User: The target is a Bacillaceae type II secretion system protein E domain-containing protein: MDCYSCIYITSPTGSGKTTTLYTLLQSILEENSFQTITLEDPVEKDIDDILQVQVNEKAGITYQTGLKAALRHDPDIIMIGEIRDRFTAQFAFDASLTGHLVLSTLHAGNAQGTIQRLLEMGITNTDMKQSLIAVAAQQLIPVSTNHQTTRRAAILEMLDGTTLENVLDSGGLQSTDHFHTFDHLRKKAFAHGFISDKTFWAFGSQT

The starting nanobody is: DVQLQASGGGSVQAGGSLRLSCVASQNILTFIKMGWYRQVPGSQRERVALITKVGTEYAGSVEGRFTISRDNAKNSIYLQMNNLKPEDSAVYYCRAMSLSIYWGQGTQVTVSS

Backbone model:
Amino acid sequence: MDCYSCIYITSPTGSGKTTTLYTLLQSILEENSFQTITLEDPVEKDIDDILQVQVNEKAGITYQTGLKAALRHDPDIIMIGEIRDRFTAQFAFDASLTGHLVLSTLHAGNAQGTIQRLLEMGITNTDMKQSLIAVAAQQLIPVSTNHQTTRRAAILEMLDGTTLENVLDSGGLQSTDHFHTFDHLRKKAFAHGFISDKTFWAFGSQT
Amino acid sequence: DVQLQASGGGSVQAGGSLRLSCVASQNILTFIKMGWYRQVPGSQRERVALITKVGTEYAGSVEGRFTISRDNAKNSIYLQMNNLKPEDSAVYYCRAMSLSIYWGQGTQVTVSS
Repeated sequence: MDCYSCIYITSPTGSGKTTTLYTLLQSILEENSFQTITLEDPVEKDIDDILQVQVNEKAGITYQTGLKAALRHDPDIIMIGEIRDRFTAQFAFDASLTGHLVLSTLHAGNAQGTIQRLLEMGITNTDMKQSLIAVAAQQLIPVSTNHQTTRRAAILEMLDGTTLENVLDSGGLQSTDHFHTFDHLRKKAFAHGFISDKTFWAFGSQT
Repeated sequence: DVQLQASGGGSVQAGGSLRLSCVASQNILTFIKMGWYRQVPGSQRERVALITKVGTEYAGSVEGRFTISRDNAKNSIYLQMNNLKPEDSAVYYCRAMSLSIYWGQGTQVTVSS
């Protein structure tokens, strides 16, 4: 029996992952009174009834010191603005194993790349199998308009449930998995006329 | 729908023992954590003990006297309370957490001097 405590949202820089993280947190808080602490650099949006801690190195508030202090309050939810190093990754998984729901972001190119980044940071497959709920990788793609600045839409790779378990067990996606890669989603958007030829070929040549 | 049923409260003299039980309507291994909280009228609920996959934690005021445990086959957690003191008198609640929070009904513990 697995106990799930972590959700990660990953993206290339500038892909809206912080906005998605806030939306997810606010959705979780909407129905329940979770004791919640965040550590962010910086705080971008105020959320009522939670403790949002901003990194301030002049005042001695770092991710490391702030996360240690947060654990002493024994919160239900810890939101970590971004995992950038092995120490913060290890803290996130240690907290998830000791009864905290952890929400965070991480830079990676796609959902499978997020698993590889965590392995490179020293997080074991065993730790991930025991605590990782989902990985959502996000990209923004341009949507063509004739008369306006190009709008951008989000596409998401979701790695959860049985598909996540299979990736952790086997080290990769299986041909029988019903997993929508970024490449598949872009092909679908192009076929329906949502993105231009230029956008389609810029992404399709990379795989 | 998750339901938690707490029981085992009662009256006891100081120095005595009680054992509280909390039975869940689903497999308790699916919870992120479970625990016991207590409340004196007019005060906020305070955390007494927690149990997670990897261990247990206690409030300083009860450490060494109280023990939380679980029985996965019975979908239950327990609070063994030894060397009870009058200040331990409260309504005790069990709590379970997943992506939602679930509370049991309270069970009254009364410790007389």

What does the site look like?

Expert: It combines acidic D74 and D76, hydrophobic F34 and L101, the L97–G99 stretch and the target's N-terminus. Numbering is sequential along each chain, not by an antibody scheme. Every structure and binding effect here is a model's prediction, untested by experiment.

User: Would L99G strengthen the binder's grip?

Expert: No, it greatly weakens the predicted grip. Binder L99, in CDR3, rests against target L101, and with glycine no reliable pose emerges. Removing the side chain probably costs a hydrophobic anchor.

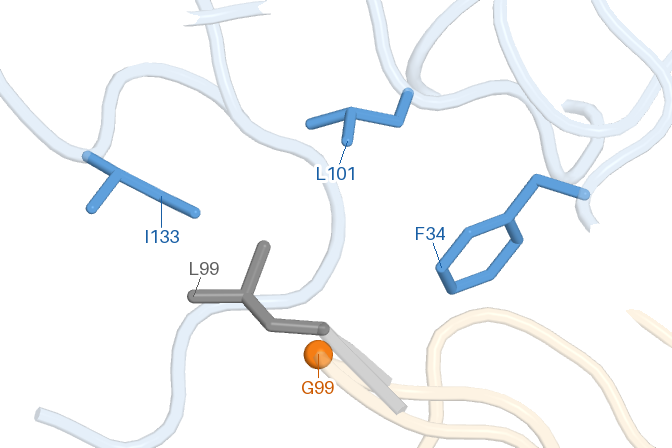
L99G near target F34, L101 and I133, with the old side chain gray, the new orange and target residues blue. The close-ups each come from a single predicted structure, whose polar contacts are dashed; the discussion ignores those that don't recur across predictions.

User: Would swapping in L99S be an improvement?

Expert: No, a large predicted setback. The complex is again uncertain. Small, polar serine presumably cannot replace leucine's greasy surface against target L101.

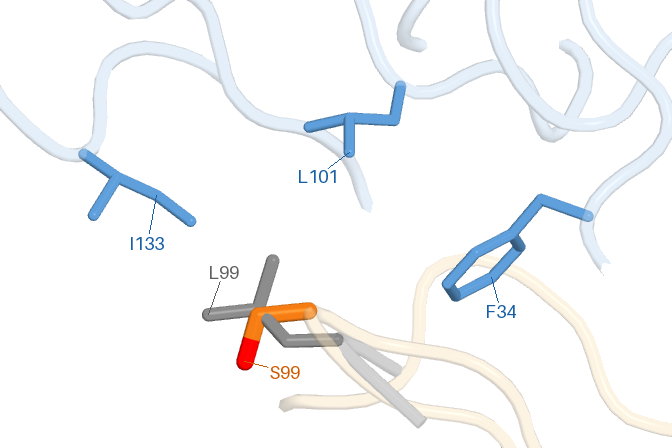
L99S near target F34, L101 and I133.

User: How does K33N fare against the running best?

Expert: It is predicted to fare better and becomes the running best. This CDR1 position keeps its hydrogen bond to the target's G99 backbone but loses its packing there and its salt bridge with D76. Those losses don't explain the gain, though asparagine may be easier to bury than a long, charged lysine.

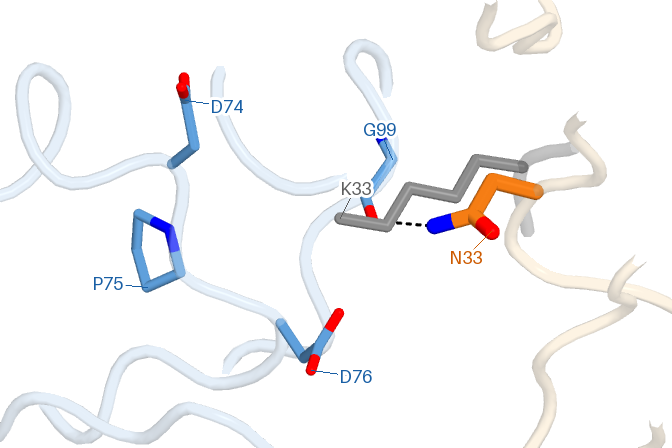
K33N near target D74, P75, D76 and G99.

User: Your call on I32N/V54H: keep, cut or indifferent?

Expert: Cut; predicted binding worsens sharply, with no dependable pose. Binder I32 in CDR1 sat against target S5, G99 and L101, and V54 in CDR2 against L97 and T98. Both become more polar, and either could be responsible.

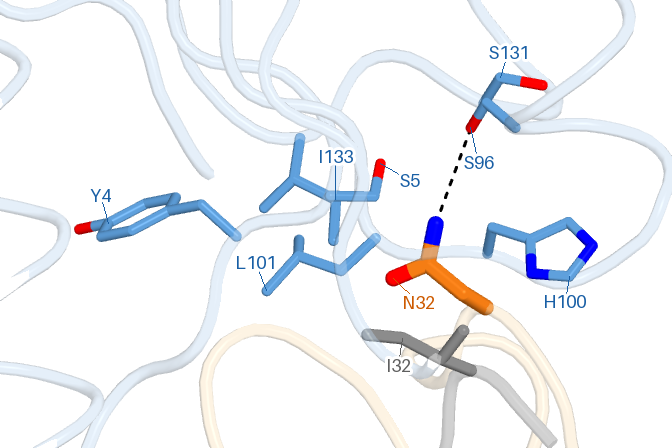
I32N near target Y4, S5, H100, L101 and I133.

User: Describe the change in predicted affinity from K53P.

Expert: Predicted affinity falls. The CDR2 lysine lay along target Y4 and Q130, whereas proline meets only C3. Its short ring may lack the reach or constrain the loop.

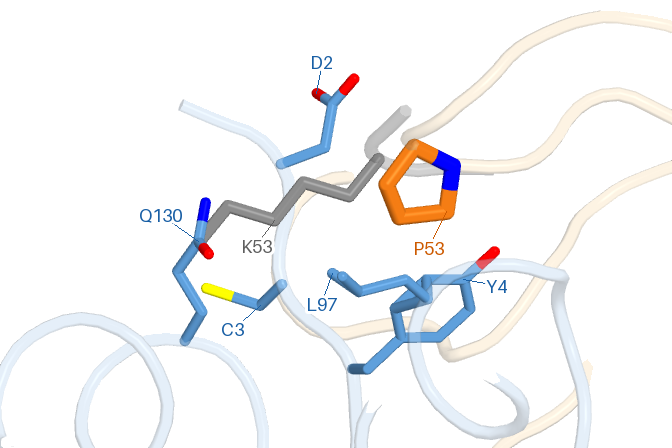
K53P near target C3, Y4 and Q130.

User: Would the E57R mutant be preferred over the running best?

Expert: Yes, it is predicted to bind better and carries forward. The CDR2 glutamate sat near target D74, like charge against like. Arginine makes a salt bridge there and hydrogen-bonds to the T98 backbone, while binder K53 picks up target D2. Turning repulsion into attraction is the likely benefit.

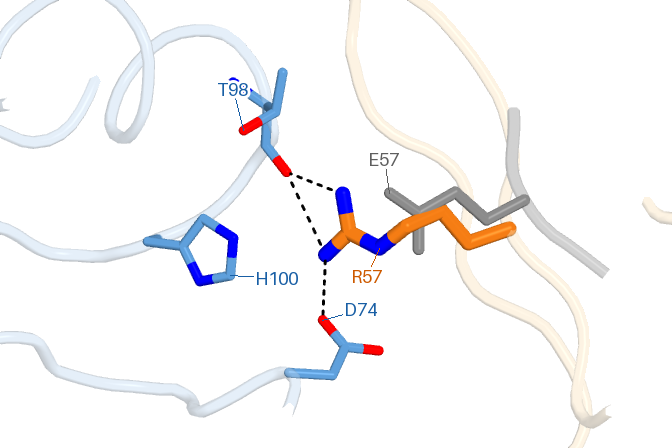
E57R near target D74, T98 and H100.

User: Would L29A/I32N tighten the hold?

Expert: No, the modelled hold is far weaker, and the binder's placement is uncertain. In CDR1, L29 only grazed target M1, D2 and C3, while I32 packed on S5, G99 and L101. Both mutants containing I32N do badly, which casts suspicion on it without isolating it.

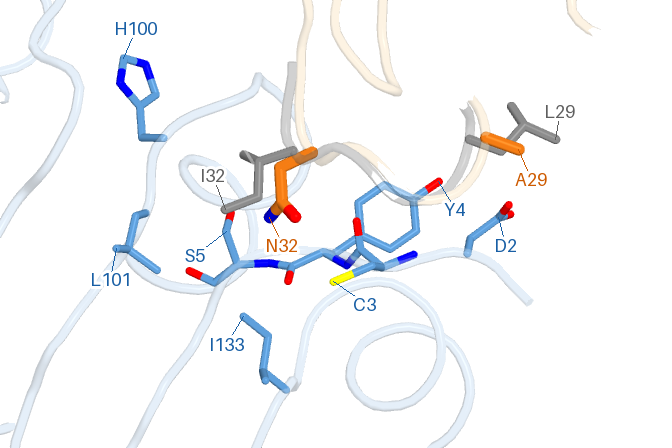
L29A/I32N overlaid on the earlier design's pose, near target D2, C3, S5 and L101.

User: Would switching to T52F improve our hit?

Expert: No, it's a lateral change in the predictions, so the running best stays. Phenylalanine in CDR2 covers target T98 and G99, as threonine did. Binder K53 gains target Q130 while V54 loses T98, perhaps an even trade.

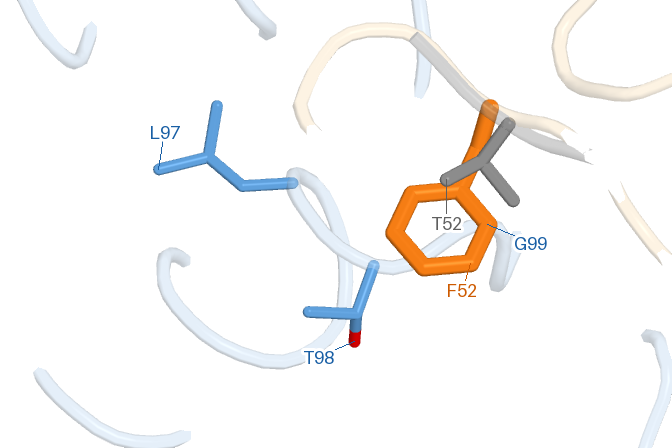
T52F near target L97, T98 and G99.

User: Briefly, how does S100Y compare?

Expert: It is predicted to fare worse. The CDR3 serine brushed target E31, N32 and F34, and tyrosine settles against E31 alone. The contacts offer no clear cause, though the ring may fit this spot poorly.

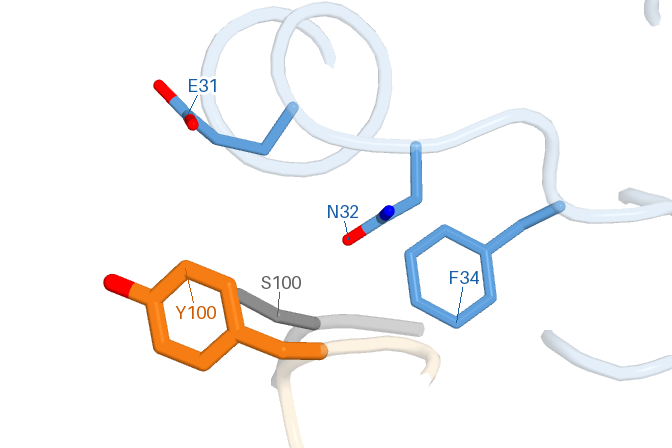
S100Y near target E31, N32 and F34.

User: Keep or cut T52F/I101L?

Expert: Keep; predicted binding improves, making this the running best. F52 covers target T98 and G99, and binder V54 again loses T98. In CDR3, leucine retains isoleucine's backbone hydrogen bond to target N32 and its packing on N32 and F34. T52F alone was neutral, which points to I101L or the pairing, but the contacts don't reveal why.

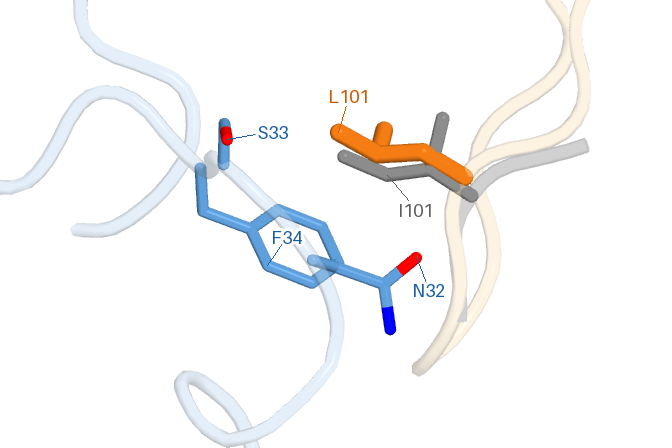
I101L near target N32, S33 and F34.

User: What does I32Y do to predicted affinity?

Expert: Predicted affinity falls steeply, and no convincing pose remains. Binder I32 nestled among target C3, S5, G99 and L101. Tyrosine is probably too bulky, and with the asparagine mutants this suggests a spot suited to a compact hydrophobic side chain.

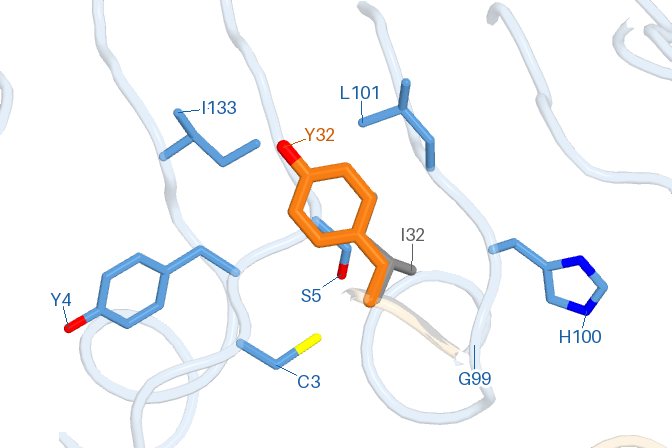
I32Y overlaid on the earlier design's pose, near target C3, S5, G99 and L101.

User: Would N27K be preferred for engaging the target?

Expert: No; neither is predicted to bind better, so N27 stays. Neither asparagine nor lysine makes lasting target contact from this CDR1 position, which likely explains why the added charge matters little.

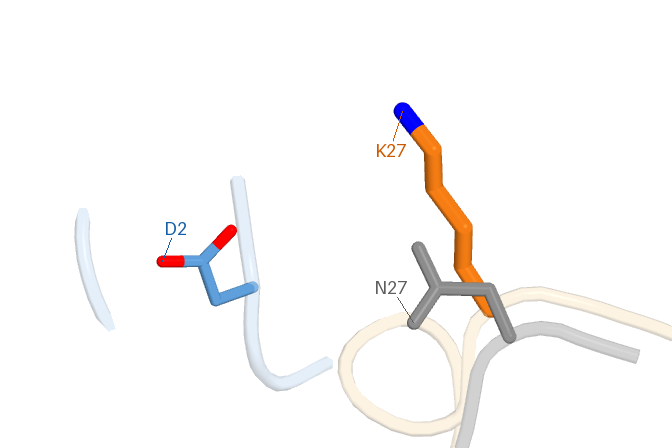
N27K with target D2.

User: Would R57F/S100N strengthen the grip?

Expert: No, it weakens the predicted grip greatly. Phenylalanine merely skims target D74, giving up arginine's salt bridge and its hydrogen bond to the T98 backbone. Binder framework R47 also loses its bridge to D74. Binder N100 hydrogen-bonds to and packs on target N32, which serine only grazed. The lost charge pairs are the likelier cause, though neither mutation is isolated.

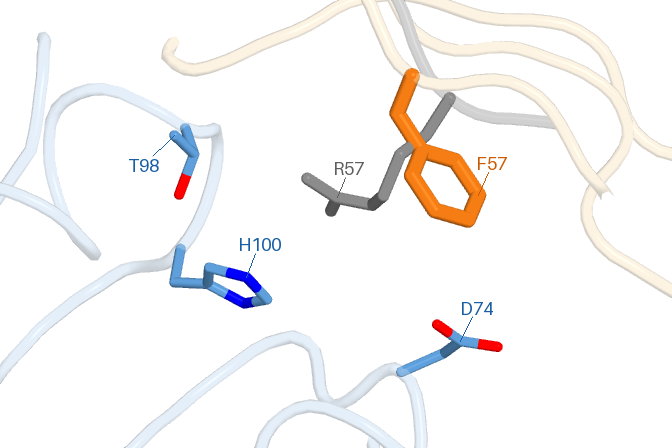
R57F near target D74, T98 and H100.

User: Would moving to L99A/L101F be a step up?

Expert: No, a major predicted setback, without a trustworthy pose. Binder L99 leaned on target I7 and L101, while the binder's own L101 engaged target N32 and F34. Shrinking position 99 echoes the glycine and serine mutants, so phenylalanine's effect cannot be judged separately.

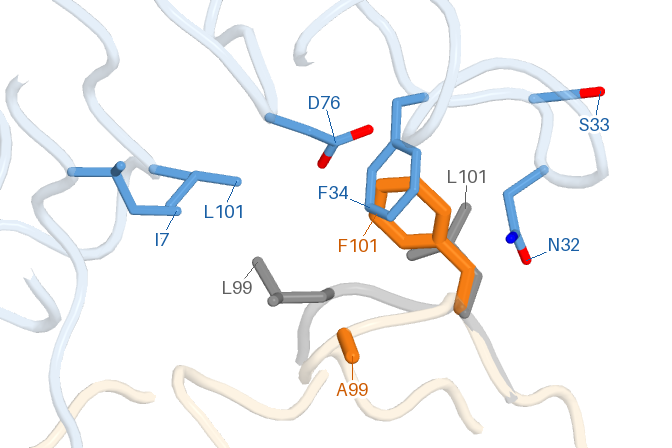
L99A/L101F overlaid on the earlier design's pose, near target I7, N32, F34 and L101.

User: How does L29M fare?

Expert: About equally in the predictions, so L29 stays. Leucine packed on target D2 and shared a backbone-to-backbone hydrogen bond with C3, whereas methionine just brushes both. Those contacts apparently contribute little.

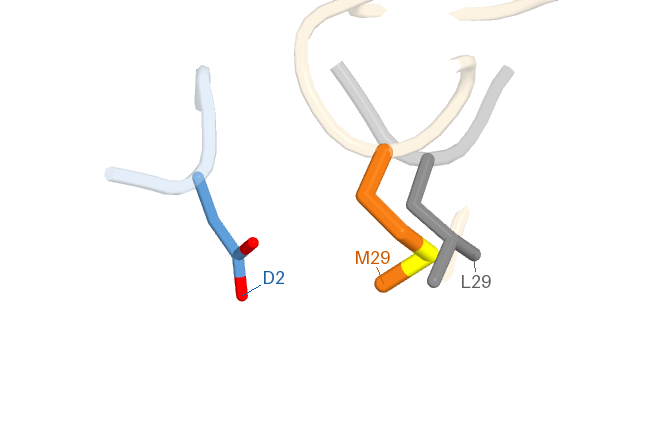
L29M with target D2.

User: And your call on K53F?

Expert: Cut; predicted binding worsens greatly, and the pose becomes unreliable. Binder K53 was resting on target M1. Its partners shift between designs, so this result and proline's may reflect a need for a flexible, polar side chain.

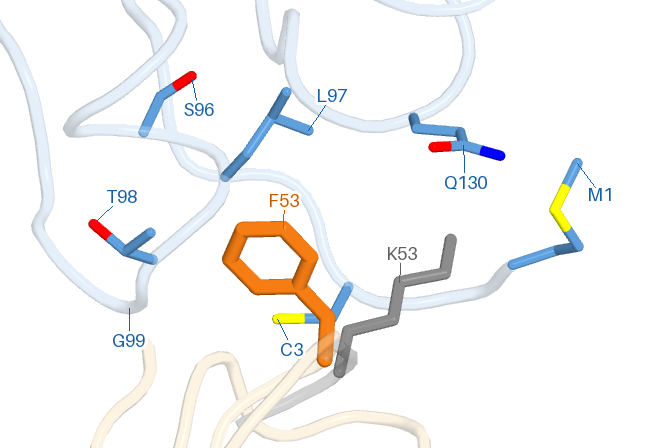
K53F overlaid on the earlier design's pose, near target M1, C3, L97 and Q130.

User: Which design comes out best overall?

Expert: K33N/T52F/E57R/I101L, which has a confidently modelled interface and is predicted to bind far better than the start: DVQLQASGGGSVQAGGSLRLSCVASQNILTFINMGWYRQVPGSQRERVALIFKVGTRYAGSVEGRFTISRDNAKNSIYLQMNNLKPEDSAVYYCRAMSLSLYWGQGTQVTVSS

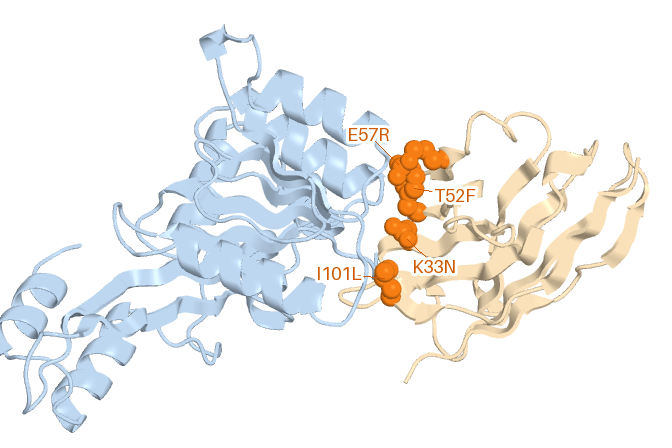
The whole final complex, target pale blue and binder pale orange, with side chains that differ from the start as orange spheres.

User: So what does this target want from a binder?

Expert: The predictions favor mid-sized hydrophobic anchors beside positive charge. Binder I32 fits among target C3, S5, G99 and L101, and binder L99 lies against I7 and L101. Binder M97 and L101 cover target F34, the latter also hydrogen-bonding through its backbone to N32.

The target's acidic pair suits arginine: binder R57 pairs with D74, R95 with D76, and R47 with both, although only position 57 was varied. More charge is not always favored, since asparagine beats lysine at binder position 33, facing the target's G99 backbone. Binder positions 27, 29 and 52 tolerate the swaps tried.

The predictions argue against small residues at binder position 99, tyrosine and probably asparagine at 32, proline or phenylalanine at 53, tyrosine at 100, and an acid facing target D74.